# Design review: a nanobody against the Ruminococcus acyl carrier protein

Target, acyl carrier protein from Ruminococcus (possibly one domain of it): MKVDIERVIEIIREELCVDDDVEINGDTKLRQELEMDSLDTISLISALEDEYDINEELNYTDLITVNDIVDVIKQYV

Starting nanobody, numbered sequentially along the chain shown: QVQLQESGGGLVQAGGSLRLSCAASGNISSFHDFGWYRQAPGKEREFVAAISSRNATVYADSVKGRFTISRDNAKNTVYLQMNSLKPEDTAVYYCASKRKAYWGQGTQVTVSS

Here is the predicted structure of the unmutated complex.
């Protein structure tokens, strides 16, 4: 399965309840700009693992930007 | 609106166990993920554990191996099983919904030495 950043952004917007008028791109900082905390993190990571059929626990601690999420997902698909 | 109600707190000796419950009610159709937070006197509220709608879990390092979060979707209830309790676990425990949109009133847990 190819990792499409636009699909990842769609999942982020849904799971973090981000309004349509807020810009999200590869450089968007998850904690600083989208106010993601540990509860939000498990919500988002769980959704991504389901979308890409990942059976291993993703490492949350190094995810700063949306691009970091894409890079991590690429390691498992 | 969503209401969250915690229960199960109390006084327990160090090494003991308690099980907290968080019952969710109201318009919960977009309400999928839960977390437990706690606040000790004079401290900021801190994360304890969370569970997603897909049953993925995460724990704060300070409680990992001692606390277990679980859910019963038929009852719209989330549980926090707390084992090997320590005096530093003393706090008011709060249940929160996805994005911390809703909070319960909290339940006091007091662990005596």
């Amino acid at each position: 399965m190819k990792v499409d950043i636009e699909r990842v952004i769609e999942i982020i917007r849904e799971e973090l309840c981000v309004d349509d008028d807020v810009e999200i791109n590869g450089d968007t900082k998850l904690r600083q700009e989208l106010e993601m905390d540990s509860l939000d993190t498990i919500s988002l990571i769980s959704a991504l693992e389901d979308e890409y059929d990942i059976n291993e626990e993703l490492n949350y601690t190094d995810l700063i930007t949306v691009n970091d999420i894409v890079d991590v997902i690429k390691q498992y698909v | 609106q969503v209401q969250l109600q915690e229960s199960g707190g109390g006084l327990v000796q160090a090494g003991g166990s308690l099980r907290l419950s968080c019952a969710a009610s109201g318009n919960i159709s977009s309400f999928h993920d839960f977390g437990w937070y706690r606040q000790a006197p004079g401290k900021e509220r801190e994360f304890v554990a969370a569970i997603s709608s897909r049953n993925a879990t995460v724990y704060a390092d300070s409680v990992k191996g001692r606390f277990t979060i679980s859910r019963d979707n038929a009852k719209n209830t989330v549980y926090l099983q707390m084992n090997s309790l320590k005096p530093e676990d003393t706090a008011v425990y709060y249940c929160a919904s996805k994005r911390k949109a809703y909070w319960g009133q909290g339940t006091q847990v007091t662990v005596s030495s």

Everything below is computed, not measured: the structures are modelled, and each change was judged by how a structure prediction model rated the interface, not by an assay.

## CDR3 alongside target Leu39

Step 1. When p.Ala96Val was introduced into the current lead, here the starting nanobody, predicted binding weakened. Ala96 sits in CDR3, where its small side chain made only slight contact with the target's Leu39. With valine there, the model did not settle on a reliable placement for the side chain. Both residues are nonpolar and valine is only modestly larger, so the contacts do not explain the loss. The starting nanobody stayed the lead.

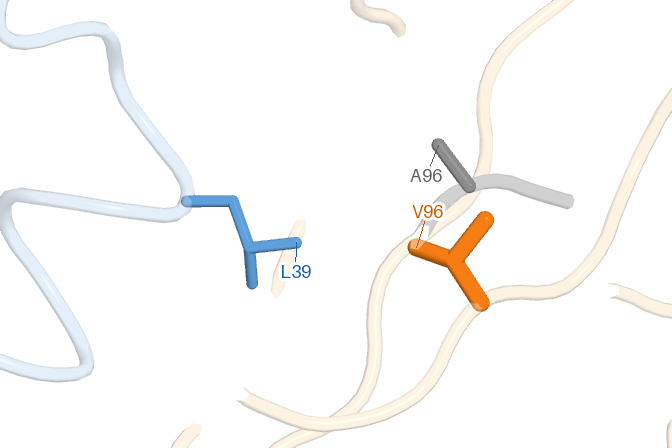
p.Ala96Val in CDR3, with the old alanine in gray, the new valine in orange and the target's Leu39 in blue. Each close-up shows one of several predicted models, with close polar atoms joined by dashes; the text goes by what most predictions agree on, which may be fewer bonds.

## The CDR2 tip

Step 2. Given p.Ser53Arg, the model would expect binding that is improved. Ser53, in CDR2, had no lasting contact with the target. Arg53 formed a salt bridge with the target's Glu15 and packed against Ser46 and Ala47. Nearby, the binder's Ala50 gained packing on Ile42, and Arg54 gained packing on Glu49 and a side-chain hydrogen bond to the backbone of Ile54. In exchange, Ala56 lost its packing on Ile42, and Lys98 lost both its packing on Glu15 and its salt bridge to it. The likely benefit is a positive charge placed beside an acidic residue, from a position that had been idle. The variant became the current lead.

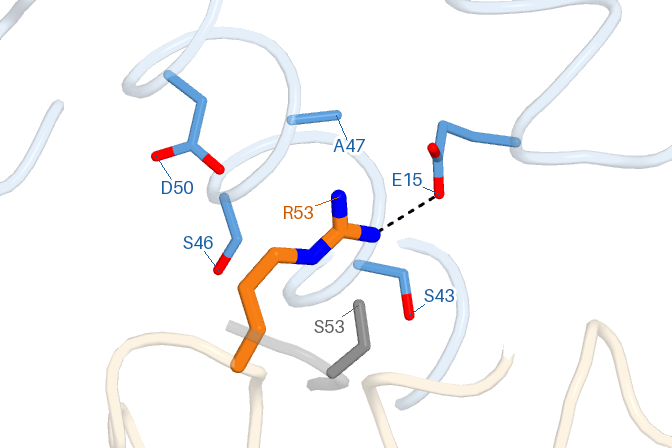
p.Ser53Arg in CDR2, shown with target residues Glu15, Ser43, Ser46, Ala47 and Asp50.

## CDR1 and its neighbours in CDR2 and CDR3

Step 3. Basically, p.Phe34Val + p.Arg99Lys pushed predicted binding nowhere. Phe34, in CDR1, had only a light touch on the target's Leu39, and Val34 kept a similarly light one. Arg99, in CDR3, had packed on Leu16 and Cys17 and formed a salt bridge with Asp40. Lys99 was left with slight contact to Glu15 and Cys17. Contacts were therefore lost without a predicted cost, which the model's picture does not account for, and the pair cannot say whether one mutation offset the other. The lead did not change.

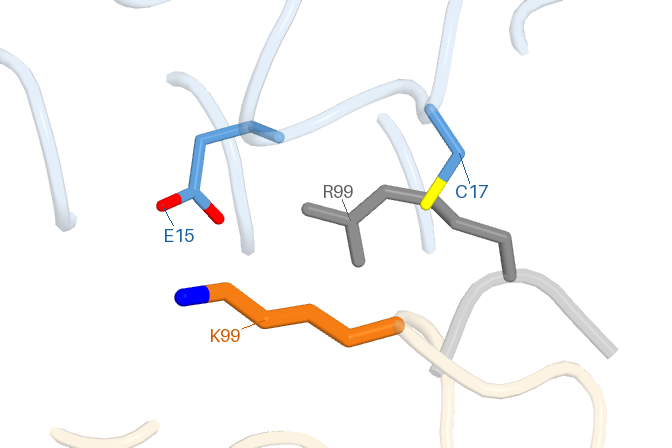
p.Arg99Lys in CDR3, with the old binder laid onto the new pose, near target residues Glu15 and Cys17.

Step 4. In this model, p.Arg53Ile + p.Ala96Leu appeared to leave the binder much worse at binding the target. Arg53 had supplied the salt bridge to Glu15 and the packing on Ser46 and Ala47, while Ala96 had only grazed Leu39. Neither replacement was placed with confidence. Isoleucine carries no charge and cannot pair with Glu15, which may account for part of the drop, but the two mutations were not tested apart here. The lead from step 2 was kept.

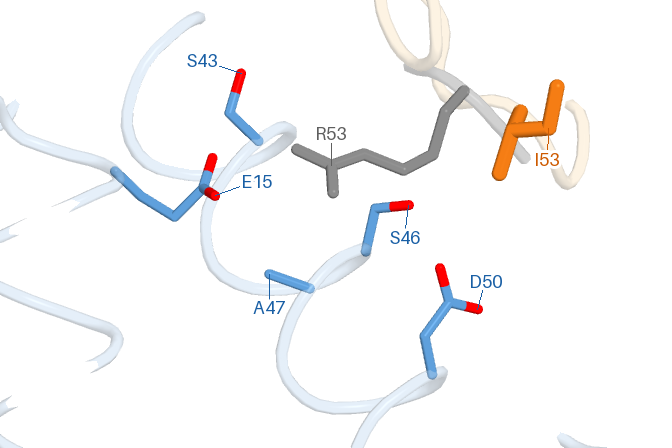
p.Arg53Ile in CDR2, shown with target residues Glu15, Ser43, Ser46, Ala47 and Asp50.

Step 5. For predicted binding to the target, p.Gly35Val + p.Ala56Lys was strongly detrimental. Gly35, in CDR1, lay close to Leu39 with little contact, and Ala56, in CDR2, made light contact with Ile42 and Glu57. The model gave no dependable position for either new side chain. Both replacements are bulkier than the originals, and the added size may have been hard to accommodate, though nothing shows which of the two mattered more. The lead stood.

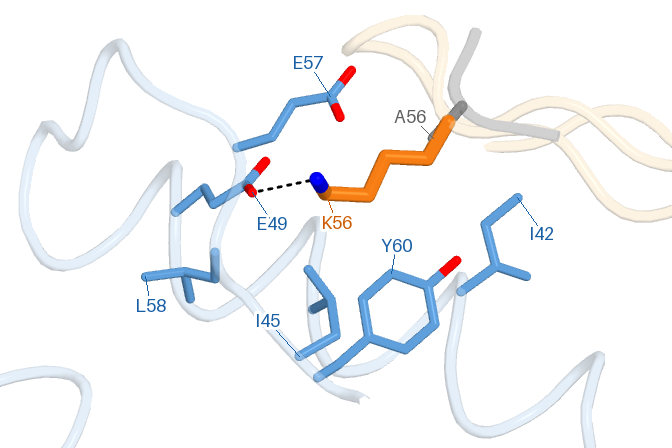
p.Ala56Lys in CDR2, shown with target residues Ile42, Ile45, Glu49, Glu57, Leu58 and Tyr60.

Step 6. When p.Asp33Leu + p.Lys100His was introduced into the current lead, predicted binding weakened greatly. Asp33, in CDR1, hydrogen-bonded to the target's Ser43 and packed on it, despite lying close to Glu15, which has the same negative charge. Lys100, in CDR3, held a salt bridge with Asp37. The modelled pose became too uncertain to read contacts for Leu33 or His100. Leucine cannot replace the hydrogen bond, and histidine is a weaker source of positive charge than lysine, so either change could have contributed. Neither was carried forward.

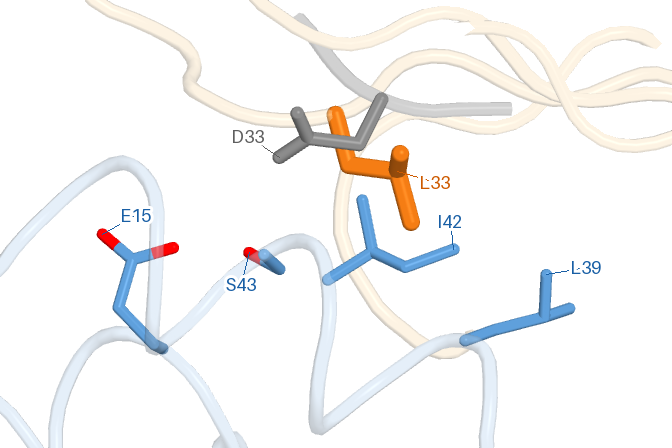
p.Asp33Leu in CDR1, shown with target residues Glu15, Leu39, Ile42 and Ser43.

## The Ile42 side of CDR2 and the start of the CDR3 contacts

Step 7. Given p.Val58Ala + p.Lys98Gly, the model would expect binding that is improved. Val58, in CDR2, had packed on the target's Ile42, and Ala58 kept only a slight contact there. Lys98, in CDR3, had already lost its salt bridge to Glu15 when Arg53 arrived, and was making only passing contact with Cys17. Gly98 lay near Leu39 with just as little contact. Neither new residue added a firm contact, so the interface does not explain the gain, and the pair leaves its source open. Both mutations were carried into the new lead.

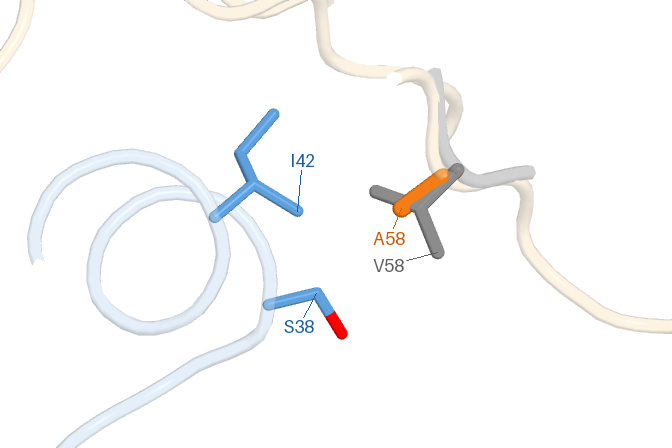
p.Val58Ala in CDR2, shown with target residues Ser38 and Ile42.

Step 8. Basically, p.Arg99Lys pushed predicted binding nowhere. In the new lead, Arg99 made a salt bridge with Glu15, a side-chain hydrogen bond to the backbone of Glu14, and packing on Cys17. Lys99 packed on Glu14, Glu15 and Cys17 and moved the salt bridge to Glu14. Keeping the positive charge beside this acidic pair probably explains why the swap cost nothing. Arginine remained in the lead.

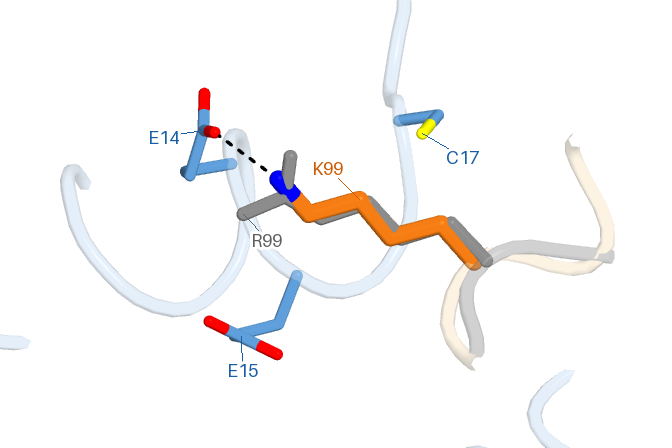
p.Arg99Lys in CDR3, shown with target residues Glu14, Glu15 and Cys17.

## The positive charges of CDR2 and CDR3

Step 9. In this model, p.Arg53Ser + p.Lys100Arg appeared to leave the binder much worse at binding the target. Ser53 exchanged the salt bridge to Glu15 and the packing on Ser46 and Ala47 for a single hydrogen bond to Ser46, and the neighbouring Ser52 lost its own hydrogen bond to that residue. Arg100 kept the salt bridges that Lys100 had made with Asp37 and Asp40. The visible losses are thus around position 53, where a short neutral side chain cannot pair with Glu15, although the pair does not prove that Arg100 was harmless. The lead was unchanged.

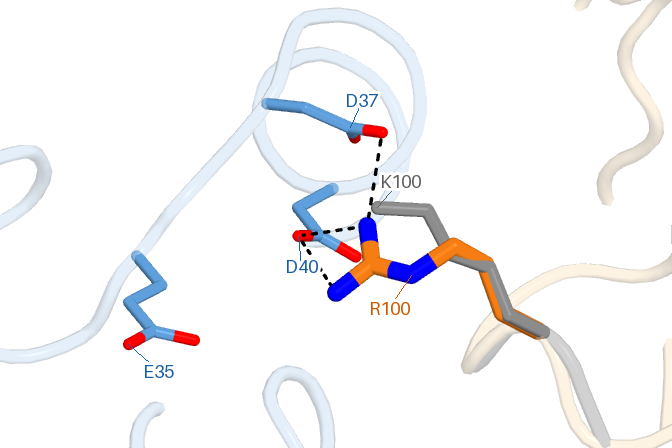
p.Lys100Arg in CDR3, shown with target residues Glu35, Asp37 and Asp40.

Step 10. For predicted binding to the target, p.Arg53Phe + p.Lys100Ala was strongly detrimental. The starting contacts were the same as in step 9: Arg53 on Glu15, Ser46 and Ala47, and Lys100 on Asp37 and Asp40. Neither Phe53 nor Ala100 was placed reliably. Two positive charges facing acidic residues were removed together, which plausibly hurt, but their shares cannot be divided. The lead was retained.

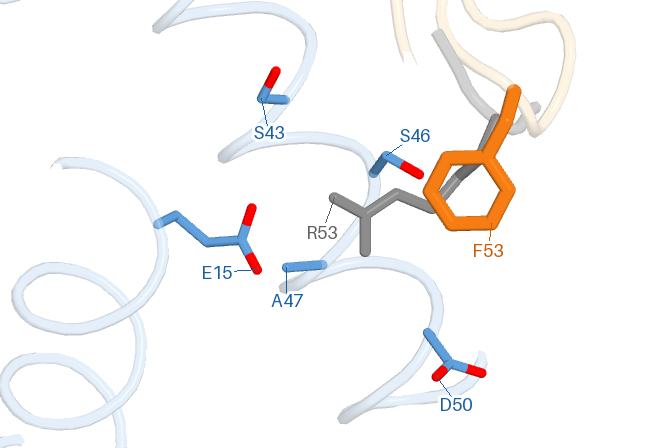
p.Arg53Phe in CDR2, shown with target residues Glu15, Ser43, Ser46, Ala47 and Asp50.

## CDR2 over Ile42 and Ser46, with CDR3 beside it

Step 11. When p.Ser52Ala was introduced into the current lead, predicted binding weakened. Ser52, in CDR2, packed on the target's Ile42 and hydrogen-bonded to Ser46. Ala52 kept the packing, and Ala58 gained some on the same isoleucine, but the hydrogen bond was gone. Its loss is the likeliest reason for the drop, since alanine has no polar group in its side chain. Serine stayed.

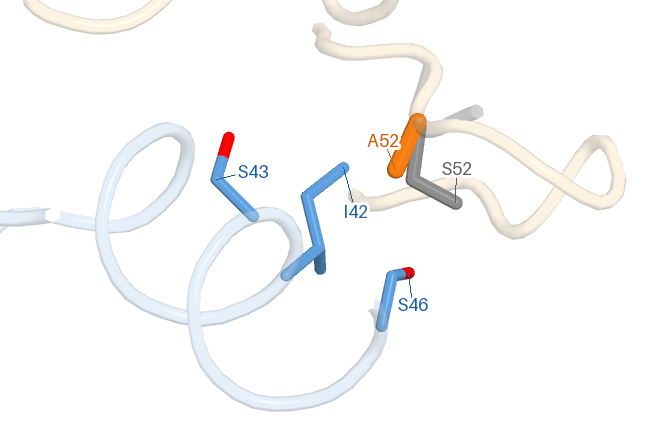
p.Ser52Ala in CDR2, shown with target residues Ile42, Ser43 and Ser46.

Step 12. Given p.Ser52Leu + p.Arg54His, the model would expect binding that is greatly diminished. Besides the contacts of Ser52, this put at risk those of Arg54: salt bridges with Glu49 and Asp50, packing on Glu49, and a side-chain hydrogen bond to the backbone of Ile54. Neither Leu52 nor His54 had a trustworthy pose. Leucine cannot hydrogen-bond through its side chain, and histidine is less reliably charged than arginine, so both changes are suspects. The lead was not replaced.

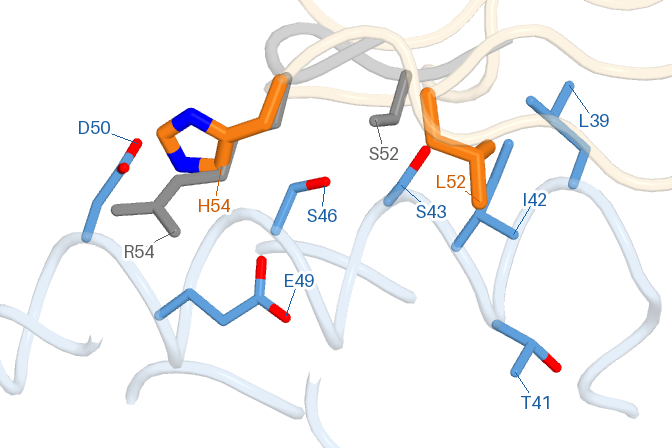
p.Ser52Leu + p.Arg54His in CDR2, laid onto the earlier design's pose, near target residues Leu39, Thr41, Ile42, Ser43, Ser46, Glu49 and Asp50.

Step 13. Basically, p.Arg99Pro pushed predicted binding downward. Pro99 packed on the target's Leu16 and Cys17, but the salt bridge to Glu15 and the hydrogen bond to the backbone of Glu14 disappeared. Lysine had been tolerated here and proline was not, which suggests that the positive charge matters more than the exact side chain. Arg99 was kept.

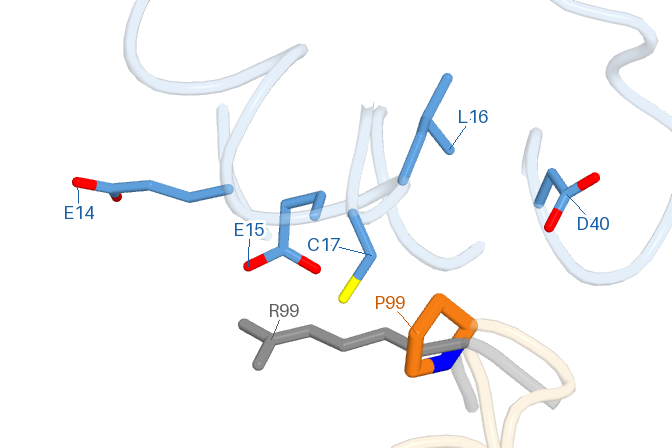
p.Arg99Pro in CDR3, shown with target residues Glu14, Glu15, Leu16, Cys17 and Asp40.

Step 14. In this model, p.Ser52Arg appeared to leave the binder much worse at binding the target. No confident contacts could be assigned to Arg52 in place of serine's packing on Ile42 and hydrogen bond to Ser46. Acidic residues lie in the area, yet a positive charge did not help at this position; arginine's much greater size is a plausible reason. The lead still carried Ser52.

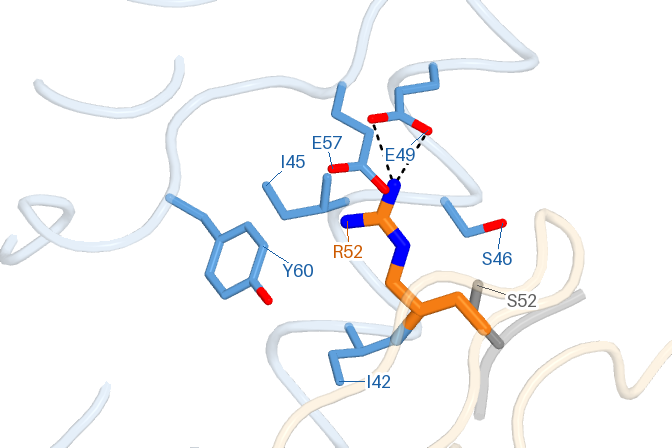
p.Ser52Arg in CDR2, shown with target residues Ile42, Ile45, Ser46, Glu49, Glu57 and Tyr60.

Step 15. For predicted binding to the target, p.Ser52Thr was strongly detrimental. Yet Thr52 kept both the packing on Ile42 and the hydrogen bond to Ser46, while the binder's Phe47 gained packing on Leu39 and Ala58 on Ile42. The contacts do not explain this result. It does show that preserving the hydrogen bond was not enough. The mutation was not adopted.

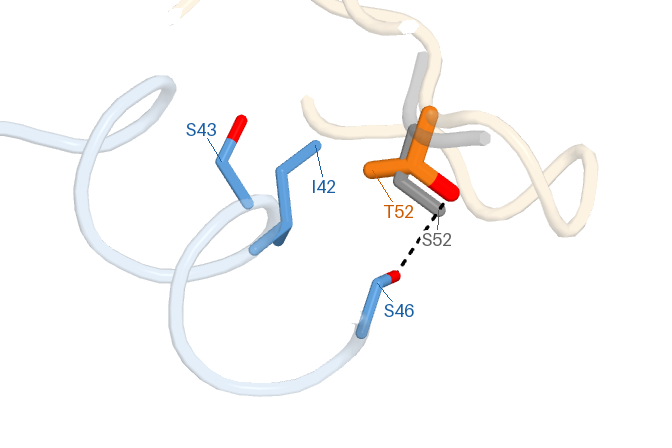
p.Ser52Thr in CDR2, shown with target residues Ile42, Ser43 and Ser46.

Step 16. When p.Ala56Leu + p.Ala96Val was introduced into the current lead, predicted binding improved. Ala56 had made only light contact with Ile42 and Glu57, whereas Leu56 packed on Ile42, Ile45 and Glu57. Val96 had no lasting contact with the target. A larger nonpolar side chain beside two isoleucines is a sensible source of the gain, but Leu56 was not tested alone, and p.Ala96Val had weakened the starting design in step 1. Both mutations entered the new lead.

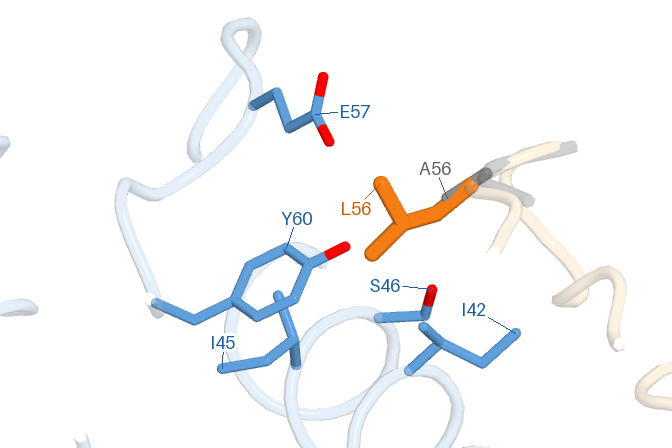
p.Ala56Leu in CDR2, shown with target residues Ile42, Ile45, Ser46, Glu57 and Tyr60.

Step 17. Given p.Ser52His, the model would expect binding that is greatly diminished. Ser52 still packed on Ile42 and hydrogen-bonded to Ser46, and His52 could not be placed with confidence. Histidine is polar but much bulkier than serine, so size may again be the problem. The lead from step 16 remained.

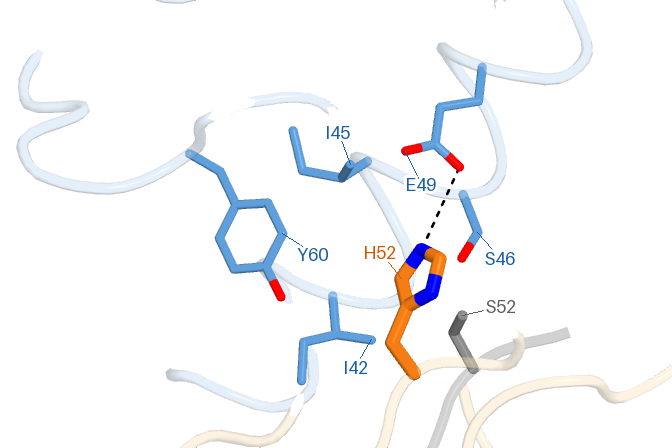
p.Ser52His in CDR2, shown with target residues Ile42, Ile45, Ser46, Glu49 and Tyr60.

## The overall best design

The lead from step 16 finished as the best design, predicted to bind far better than the starting nanobody. It carries p.Ser53Arg + p.Ala56Leu + p.Val58Ala + p.Ala96Val + p.Lys98Gly.

Final nanobody: QVQLQESGGGLVQAGGSLRLSCAASGNISSFHDFGWYRQAPGKEREFVAAISRRNLTAYADSVKGRFTISRDNAKNTVYLQMNSLKPEDTAVYYCVSGRKAYWGQGTQVTVSS

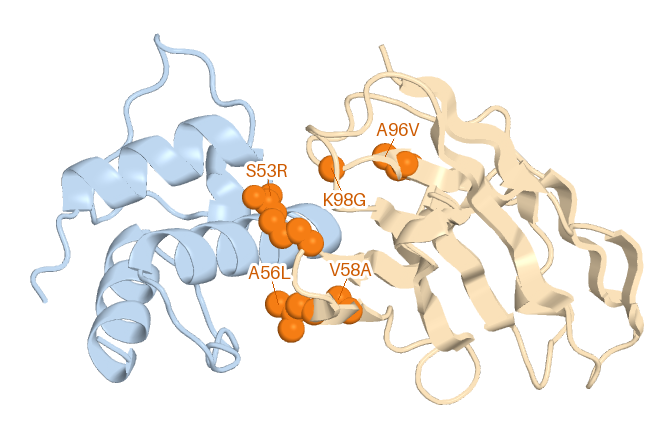
The whole final complex, with the target in pale blue, the binder in pale orange and the side chains that differ from the start as orange spheres.

## What this target wants from a binder

The predictions favor positive charge against the target's acidic residues. Position 53 has the clearest case: arginine there reaches Glu15 and improved the prediction on its own, while every combination that removed it did much worse. Position 99 also favors a positive charge near Glu14 and Glu15, with lysine as good as arginine and proline worse. Lys100, facing Asp37 and Asp40, and Arg54, facing Glu49 and Asp50, look worth keeping, but they were changed only alongside other residues.

Position 52 favors serine. Alanine was worse, and threonine, arginine and histidine were much worse, as was leucine in a pair. A small polar side chain fits most of this, though threonine's failure remains unexplained.

Around Ile42 and Ile45, the predictions favor a nonpolar side chain such as leucine at position 56, with the caution that it arrived together with Val96. Asp33, bonded to Ser43, is best left alone until it is tested singly. Small residues at 58 and 98 were accepted as a pair, for reasons the contacts do not show.

What to avoid, then, is losing the charge at 53 or 99, and enlarging position 52. More contact is not a dependable guide by itself: one gain came with fewer contacts, and one large loss came with more.